Designing an antibody Fv against an EAL domain-containing protein

Target, an EAL domain-containing protein from Planococcaceae: MRKLFQTGSSVTIEDFSSLRINGPYALLKLGPDFAIISSGEYRIEAIGTDLTVETLSEEVAVFTFTSITAMNVTTGAEKEALHDA

Starting Fv, numbered sequentially along each chain: VH: QVQLVQSGAEVKKPGASVKVSCKASGYTFTNYAIHWVRQAPGQGLEWMGYILIQKNFTKYHQNFKDRVTMTRDTSISTAYMELSRLRSDDTAVYYCARQGSPSSPLDDFAYWGQGTTVTVSS VL: DIVMSQSPSSLSASVGDRVTITCKSSQSLYLSVTGKTDLAWYQQKPGKSPKLLIYWASSLKSGVPDRFSGSGSGTDFTLTISSLQPEDFATYYCQQDYDLITFGQGTKLEIK

Predicted complex (target, then binder):
């Protein structure tokens, strides 16, 4: 189904374990305990344990952790990934 | 050993479409993204987008998003890139590449296919 | 897009020379969640696919000779070949994977 009009982007945290992004986004990095996403001019870095990617669609992303331990929302750079061994 | 084997060279006319295949072996196909990168004659490398195989999720560079479709068939460990409405400046070698880290969409490219030459001539 | 600027565009050198190629990004490539810098170097010989040399700015890919090294941080990066060999004739590309993917324009290395 085609979306008839665009609304603003949003980032929602539920129960400090579920992260929902609505609106256009790019999935940049994933690890077992983090996700890094861009939406508009913002970079979103969510850190937690036991990440599950629940939904990835054109304008909705949903990530679930056992718990989220840190979250950065910036317009600039930050931090660390593991390379394939 | 990890291998990415691409389909053979293609010659197309402007306005046509091309679909390039990339068959993967030597690893668990669903654990990695596949990226597509092209190189016009005498030019540098141009990233086109990725497909995250497990989730069937794609991200395309804005220059291609209206014309490119990336798909996969997990039963035969094969990724596809289709480029429509071809122009003469789409003449290039098209590469598939696998990222170095599992399940993360953006990474360095540890493994590359041999390349598929697509020639678009009127 | 993050712009990746390489210099020089081309250079000629003799076997045994120390060669330095630089790459500058339009923004920092340091990713704090990993503690790594999202910068890679590739070698591409004519008619061949690119070959990964260096990842995370300074980590040598397995099987790459130790005469290759990468250094730098933030926005300024260097690929060094300590003693140039005849097989090192190639074009070299830097690449960022911090925000989508972009490549430098390439540096063509010719052996005198």
């Amino acid at each position: 189904m085609r979306k008839l009009f665009q609304t603003g982007s949003s980032v929602t945290i539920e129960d400090f374990s579920s992260l929902r992004i609505n609106g256009p986004y790019a999935l940049l990095k994933l690890g077992p305990d983090f996700a890094i996403i861009s939406s508009g001019e913002y970079r979103i870095e969510a850190i937690g344990t036991d990440l599950t990617v629940e939904t990835l669609s054109e304008e909705v992303a949903v990530f679930t952790f056992t718990s989220i331990t840190a979250m950065n929302v910036t317009t600039g750079a930050e931090k660390e990934a593991l390379h394939d061994a | 050993q990890v291998q990415l084997v691409q389909s053979g060279a293609e010659v197309k006319k402007p306005g046509a479409s091309v679909k390039v295949s990339c068959k993967a072996s030597g690893y668990t196909f669903t654990n990695y993204a596949i990226h597509w990168v092209r190189q016009a004659p005498g030019q540098g490398l141009e990233w086109m987008g990725y497909i995250l195989i497990q989730k069937n999720f794609t991200k395309y560079h804005q220059n291609f998003k209206d014309r490119v479709t990336m798909t996969r068939d997990t039963s035969i460990s094969t990724a596809y890139m289709e480029l429509s409405r071809l122009r003469s400046d789409d003449t290039a070698v098209y590469y598939c590449a696998r990222q170095g880290s599992p399940s993360s969409p953006l990474d360095d490219f540890a493994y590359w296919g041999q390349g598929t030459t697509v020639t678009v001539s009127s | 897009d993050i712009v990746m600027s390489q210099s020089p565009s081309s250079l000629s050198a003799s076997v045994g020379d120390r060669v330095t190629i630089t790459c500058k990004s339009s923004q920092s490539l340091y990713l704090s969640v990993t503690g790594k810098t999202d910068l890679a170097w590739y070698q591409q010989k004519p008619g061949k696919s690119p070959k990964l040399l260096i990842y995370w700015a300074s980590s040598l890919k397995s099987g790459v000779p130790d005469r290759f090294s990468g250094s730098g941080s933030g926005t300024d990066f260097t690929l060094t070949i300590s003693s140039l060999q005849p097989e090192d004739f190639a074009t070299y590309y830097c690449q960022q994977d911090y925000d989508l993917i972009t490549f430098g324009q390439g540096t063509k290395l010719e052996i005198k």

All structures and binding outcomes here are computed estimates, not measurements.

Problem: In the starting template, heavy-chain Tyr50 hydrogen-bonds to the backbone of target Leu27, and light-chain Tyr98 to target Arg43. Summarise the predicted binding consequence of heavy-chain Y50W + light-chain Y98F.

Solution: Reduced binding is predicted, so the template stays. Both hydroxyls disappear, which may cost hydrogen bonds, but no reliable pose emerges to check this.

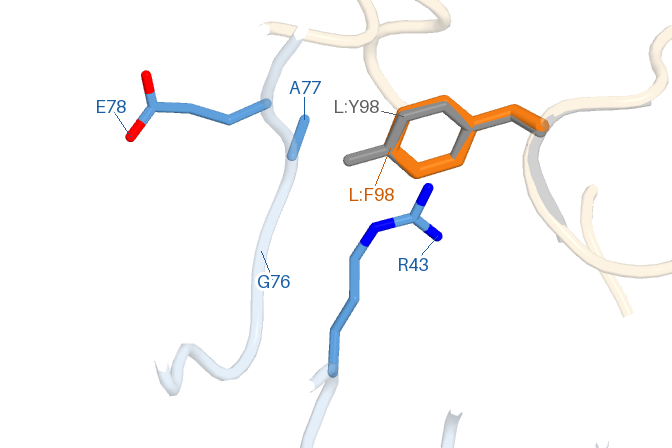
Light-chain Y98F is overlaid on the template's pose near target Arg43, with the old side chain gray, the new orange and target residues blue. Here and below, any dashes link polar atoms that lie close in one sampled model; some don't hold up in repeat predictions, and the text doesn't count them.

Problem: Heavy-chain Leu106 has no steady contact, while light-chain Thr34 rests on target Phe34. Does heavy-chain L106I + light-chain T34Y favour predicted binding or disfavour it?

Solution: Disfavours it, in the model. Tyrosine may be too bulky here, though the variant cannot be placed with confidence.

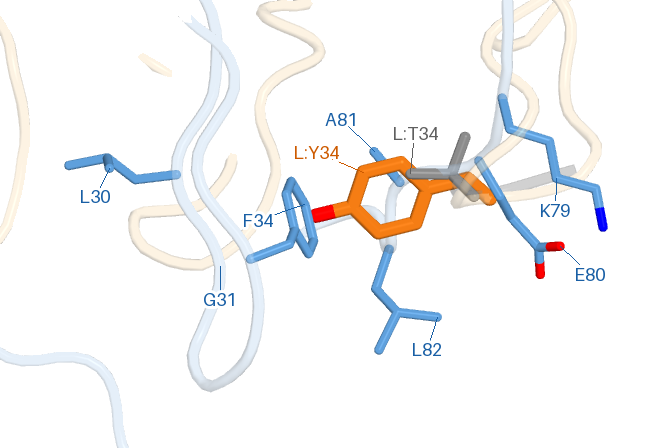
Light-chain T34Y is overlaid on the template's pose near target Leu30, Gly31 and Phe34.

Problem: Light-chain Val33 lies against target Phe34 and Ile47, and heavy-chain Leu106 lacks a steady partner. Is it correct to expect heavy-chain L106S + light-chain V33P to outperform the template?

Solution: No; it is predicted to underperform. Proline may distort the light-chain loop, but the pose is too uncertain to tell.

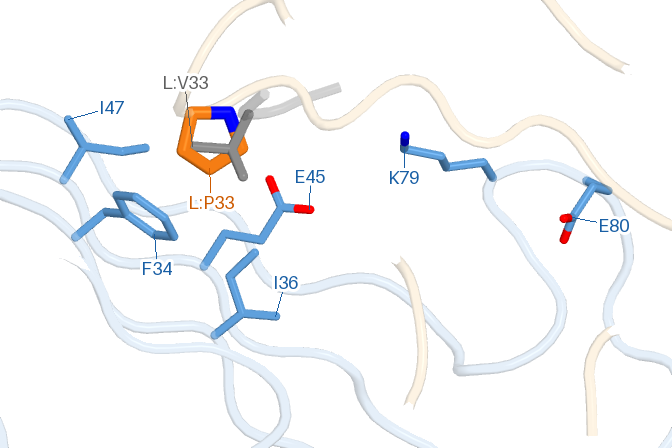
Light-chain V33P is shown with target Phe34, Ile36 and Ile47.

Problem: Light-chain Leu31 touches target Lys29 and Ile36, while light-chain Gly35 makes no lasting contact. Summarise the predicted effect of light-chain L31E + G35S.

Solution: Enhanced binding is predicted, and this becomes the template. In a shifted pose, Glu31 still touches target Ile36 and forms a salt bridge with Arg43, despite the like charge of nearby Glu45. Light-chain Ser35 finds no partner, so the bridge is a plausible reason, though neither replacement is tested alone.

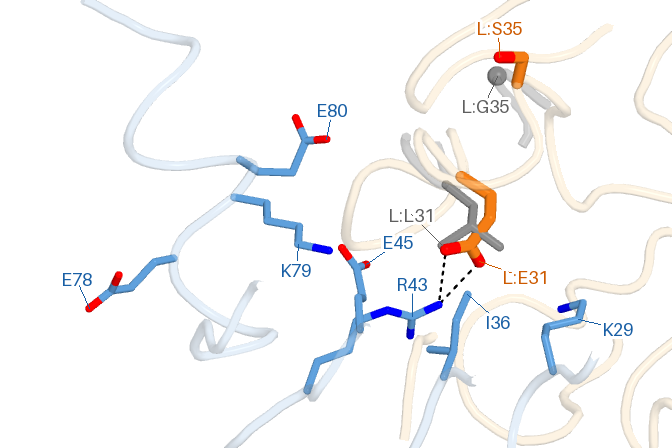
Light-chain L31E + G35S is shown with target Lys29, Ile36, Arg43 and Glu45.

Problem: Heavy-chain Tyr50 bonds to target Leu27, heavy-chain Ser103 grazes target Leu30, and light-chain Tyr98 holds target Arg43 through packing and a backbone hydrogen bond. Does heavy-chain Y50F + S103G + light-chain Y98F favour predicted binding?

Solution: It disfavours predicted binding. Phe98 keeps those contacts, but Phe50 loses its bond and Gly103 has no steady contact. The pose shifts, and heavy-chain Ser104 and Pro105 lose contacts with target Leu27, Leu28 and Leu30. These losses may outweigh hydrogen bonds gained elsewhere.

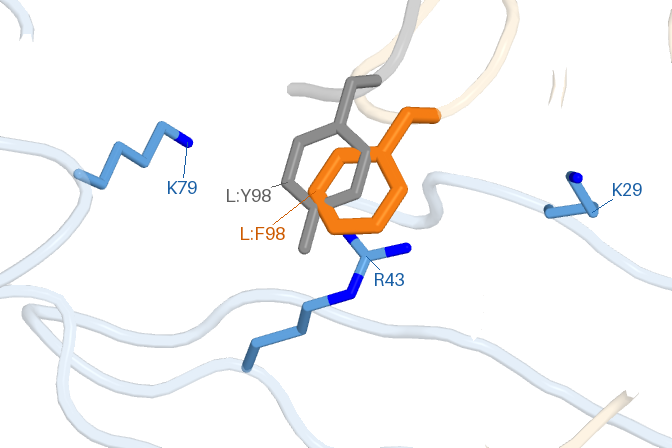
Light-chain Y98F is shown with target Lys29, Arg43 and Lys79.

Problem: Heavy-chain Lys55 bonds to the backbone of target Val53 and touches Leu56, while heavy-chain Phe57 meets target Tyr25 and Leu56. Is it correct to expect heavy-chain K55F + F57Y to outperform the template?

Solution: Yes; it is predicted to bind better and becomes the template. Phe55 lies against target Val53 and Leu56. Tyr57 keeps its predecessor's contacts, reaches target Leu27 and hydrogen-bonds to its backbone. Covering nonpolar side chains and pairing a backbone group may both help.

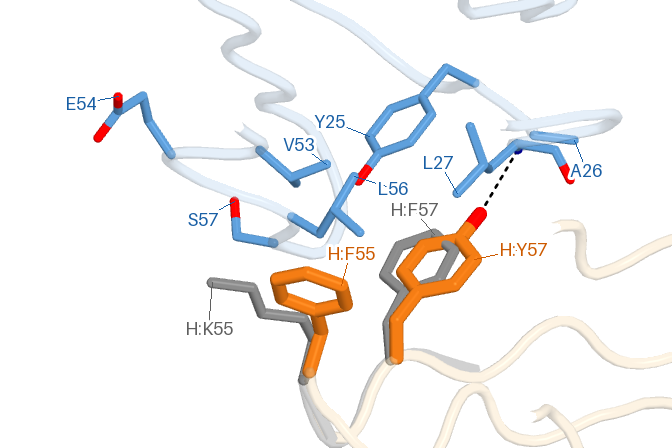
Heavy-chain K55F + F57Y is shown with target Tyr25, Leu27, Val53 and Leu56.

Problem: Light-chain Val33 nestles among target Phe34, Ile36, Glu45 and Ile47, while light-chain Leu100 brushes target Ala26 and Leu28. Summarise the predicted consequence of light-chain V33A + L100Y.

Solution: Greatly reduced binding is predicted. Ala33 reaches only target Ile36 and Ile47, and Tyr100 rests on target Ala26. Alanine probably underfills this largely nonpolar patch, though the tyrosine may also cost something.

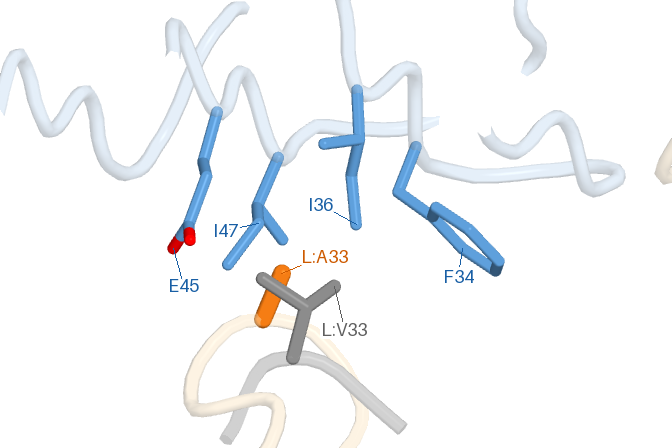
Light-chain V33A is shown with target Phe34, Ile36, Glu45 and Ile47.

Problem: Heavy-chain Tyr57 engages target Tyr25, Leu27 and Leu56, and light-chain Glu31 pairs with target Arg43. Does heavy-chain Y57L + light-chain E31W favour predicted binding or disfavour it?

Solution: Strongly disfavours it, by computation. No dependable pose results, but these side chains cannot supply the old hydrogen bond and salt bridge, a likely handicap.

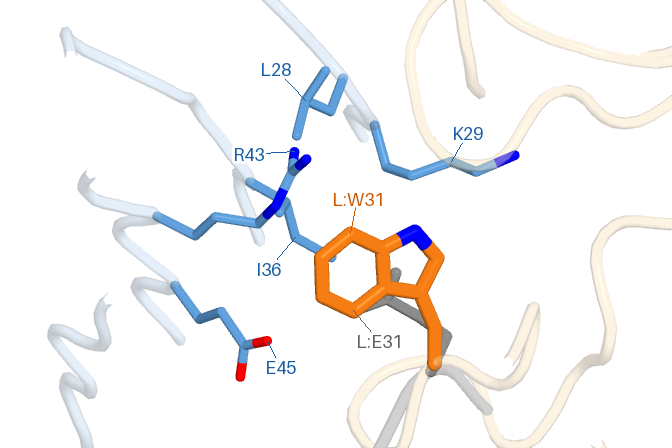
Light-chain E31W is shown with target Lys29, Ile36, Arg43 and Glu45.

Problem: Heavy-chain Phe55 covers target Val53 and Leu56, heavy-chain Ser101 has no steady partner, and neighbouring Pro102 skims target Leu30. Is it correct to expect heavy-chain F55Y + S101L + P102T to outperform the template?

Solution: Yes; predicted binding improves, and all three replacements enter the template. Tyr55 keeps the same partners, while Leu101 and Thr102 only graze target Leu30 and Gly31. Light-chain Leu100 settles onto target Leu28, but heavy-chain Ser104 and Pro105 lose contacts. These changes do not clearly explain the gain.

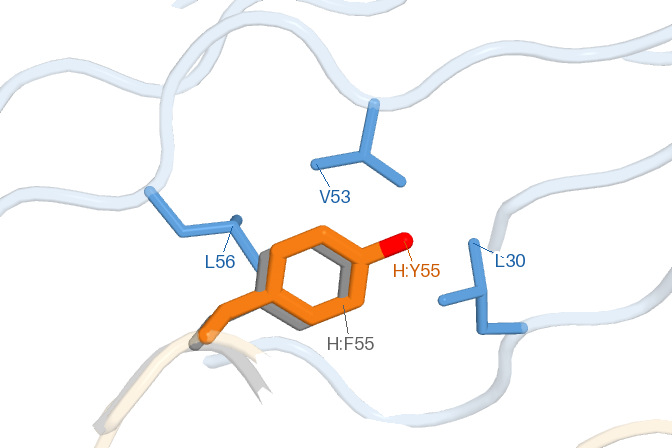
Heavy-chain F55Y is shown with target Leu30, Val53 and Leu56.

Problem: Light-chain Asp38 forms a salt bridge with target Lys29, and light-chain Leu100 leans on target Leu28. Summarise the predicted effect of light-chain D38T + L100I.

Solution: Much weaker binding is predicted. Both new residues scarcely reach those partners. Light-chain Glu31 gains a bridge to target Lys29, apparently too little to offset the lost charge and looser fit.

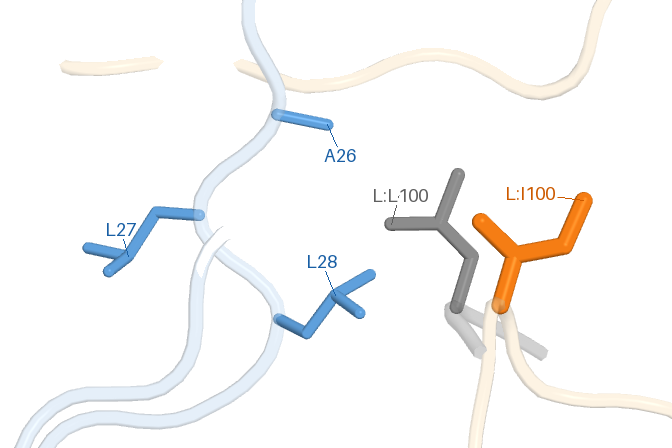
Light-chain L100I is shown with target Ala26, Leu27 and Leu28.

Problem: Heavy-chain Tyr55 covers target Val53 and Leu56, heavy-chain Leu106 now touches target Lys29, and light-chain Tyr98 bonds to target Arg43. Does heavy-chain Y55N + L106P + light-chain Y98H favour predicted binding?

Solution: It strongly disfavours predicted binding. Asn55 trades packing against target Val53 for a bond to its backbone, Pro106 loses contact, and His98 switches to target Lys29. The pose shifts, and heavy-chain Tyr50 loses its hydrogen bond. The damage in this round is probably shared.

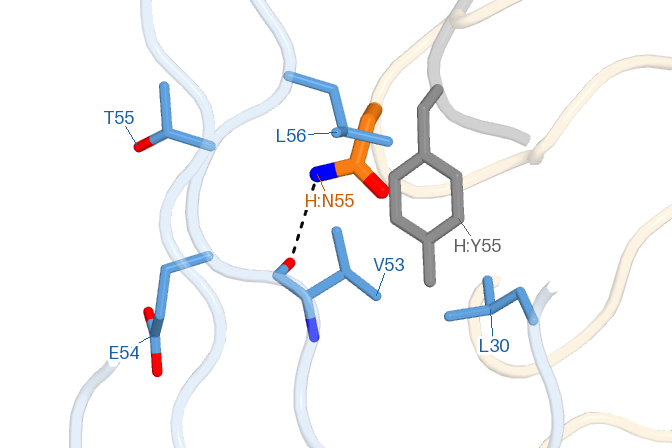
Heavy-chain Y55N is shown with target Val53, Glu54 and Leu56.

Problem: Heavy-chain Tyr50 bonds to target Leu27, heavy-chain Tyr55 covers target Val53 and Leu56, and light-chain Leu100 meets target Leu28. Is it correct to expect heavy-chain Y50L + Y55P + light-chain L100I to outperform the template?

Solution: No; it is predicted to fall far short. Pro55 retains both partners and adds target Thr55, but Leu50 and Ile100 disengage. In the shifted pose, heavy-chain Tyr57 also loses its bond to target Leu27, suggesting that this backbone is an important anchor.

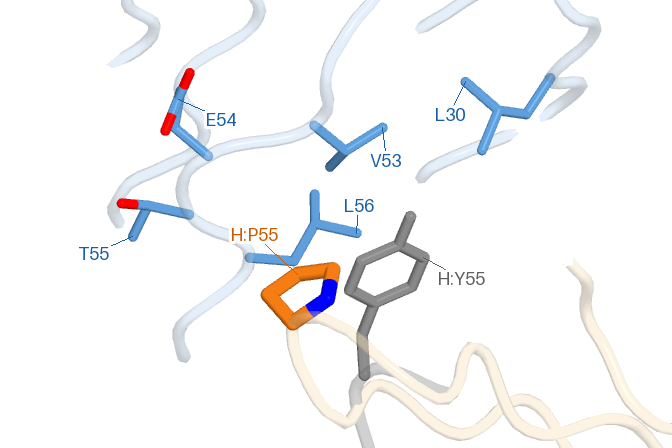
Heavy-chain Y55P is shown with target Val53, Thr55 and Leu56.

Problem: Heavy-chain Tyr55 rests on target Val53 and Leu56, while light-chain Glu31 touches target Ile36 and bridges to Arg43. Summarise the predicted consequence of heavy-chain Y55K + light-chain E31L.

Solution: Reduced binding is predicted on restoring these starting residues. Lys55 keeps the packing and bonds to the backbone of target Val53 and Glu54, while Leu31 touches target Lys29 and Ile36. The added bonds seem not to repay the lost ring and salt bridge.

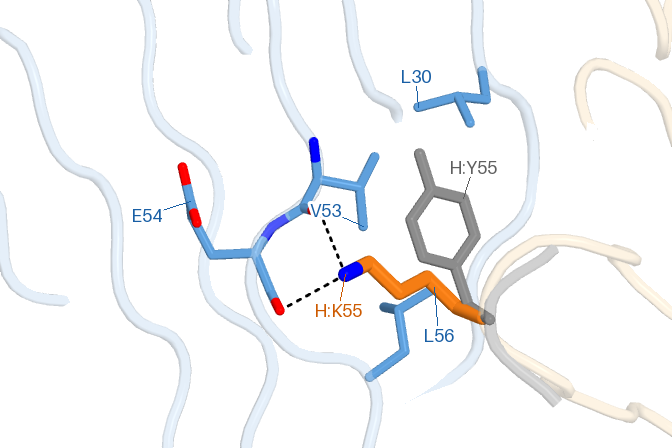
Heavy-chain Y55K is shown with target Val53, Glu54 and Leu56.

Problem: Again, heavy-chain Tyr55 meets target Val53 and Leu56, and light-chain Glu31 meets target Ile36 and Arg43. Does heavy-chain Y55F + light-chain E31D favour predicted binding or disfavour it?

Solution: Strongly disfavours it, in the model. Phe55 keeps its contacts, but Asp31 leaves both partners for target Lys29, which loses its salt bridge with light-chain Asp97. Aspartate's shorter reach is the likelier cause, though this round does not isolate it.

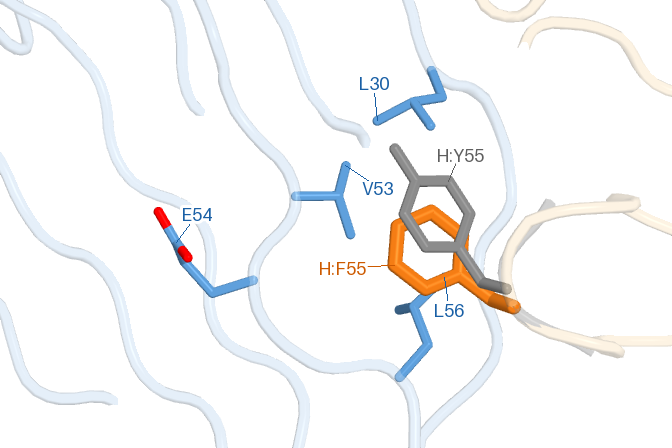
Heavy-chain Y55F is shown with target Leu30, Val53 and Leu56.

Problem: Heavy-chain Thr102 skims target Leu30 and Gly31, and light-chain Val33 sits among target Phe34, Ile36, Glu45 and Ile47. Is it correct to expect heavy-chain T102M + light-chain V33N to outperform the template?

Solution: No; far weaker binding is predicted. Met102 makes only glancing contacts. Asn33 bonds to target Glu45 and touches Ile47, but its loop loses packing against target Phe34 and Ile36. A polar amide probably suits this patch poorly.

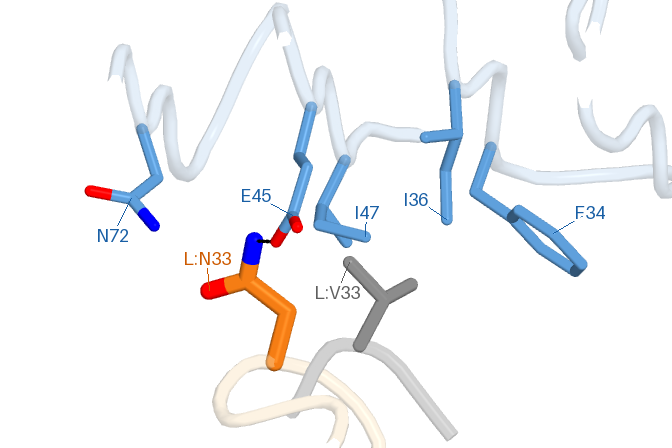
Light-chain V33N is shown with target Phe34, Ile36, Glu45 and Ile47.

The best design carries heavy-chain K55Y + F57Y + S101L + P102T and light-chain L31E + G35S. Its interface is confidently modelled, and it is predicted to bind far better than the start.

Its sequence: VH: QVQLVQSGAEVKKPGASVKVSCKASGYTFTNYAIHWVRQAPGQGLEWMGYILIQYNYTKYHQNFKDRVTMTRDTSISTAYMELSRLRSDDTAVYYCARQGLTSSPLDDFAYWGQGTTVTVSS VL: DIVMSQSPSSLSASVGDRVTITCKSSQSLYESVTSKTDLAWYQQKPGKSPKLLIYWASSLKSGVPDRFSGSGSGTDFTLTISSLQPEDFATYYCQQDYDLITFGQGTKLEIK

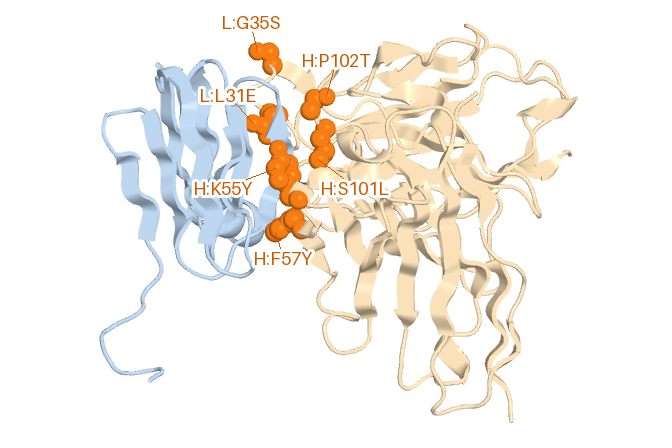
The final complex shows the target in pale blue and the binder in pale orange, with changed side chains as orange spheres.

On the heavy chain, the predictions favour tyrosines at 50 and 57 to hydrogen-bond to the backbone of target Leu27, and an aromatic ring at 55 over target Val53 and Leu56. On the light chain, they favour Asp38 and Asp97 around target Lys29, with Glu31 and Tyr98 reaching target Arg43. Nonpolar contacts complete the fit, with light-chain Val33 against target Phe34, Ile36 and Ile47, and light-chain Leu100 on target Leu28.

Since replacements always come in groups, the warnings are inferences. The predictions argue against removing those tyrosine hydroxyls, neutralising light-chain Asp38, shortening or neutralising light-chain Glu31, putting isoleucine at light-chain 100, or exchanging light-chain Val33 for proline or a smaller or polar residue. A new hydrogen bond elsewhere should not be expected to make up for losing these contacts.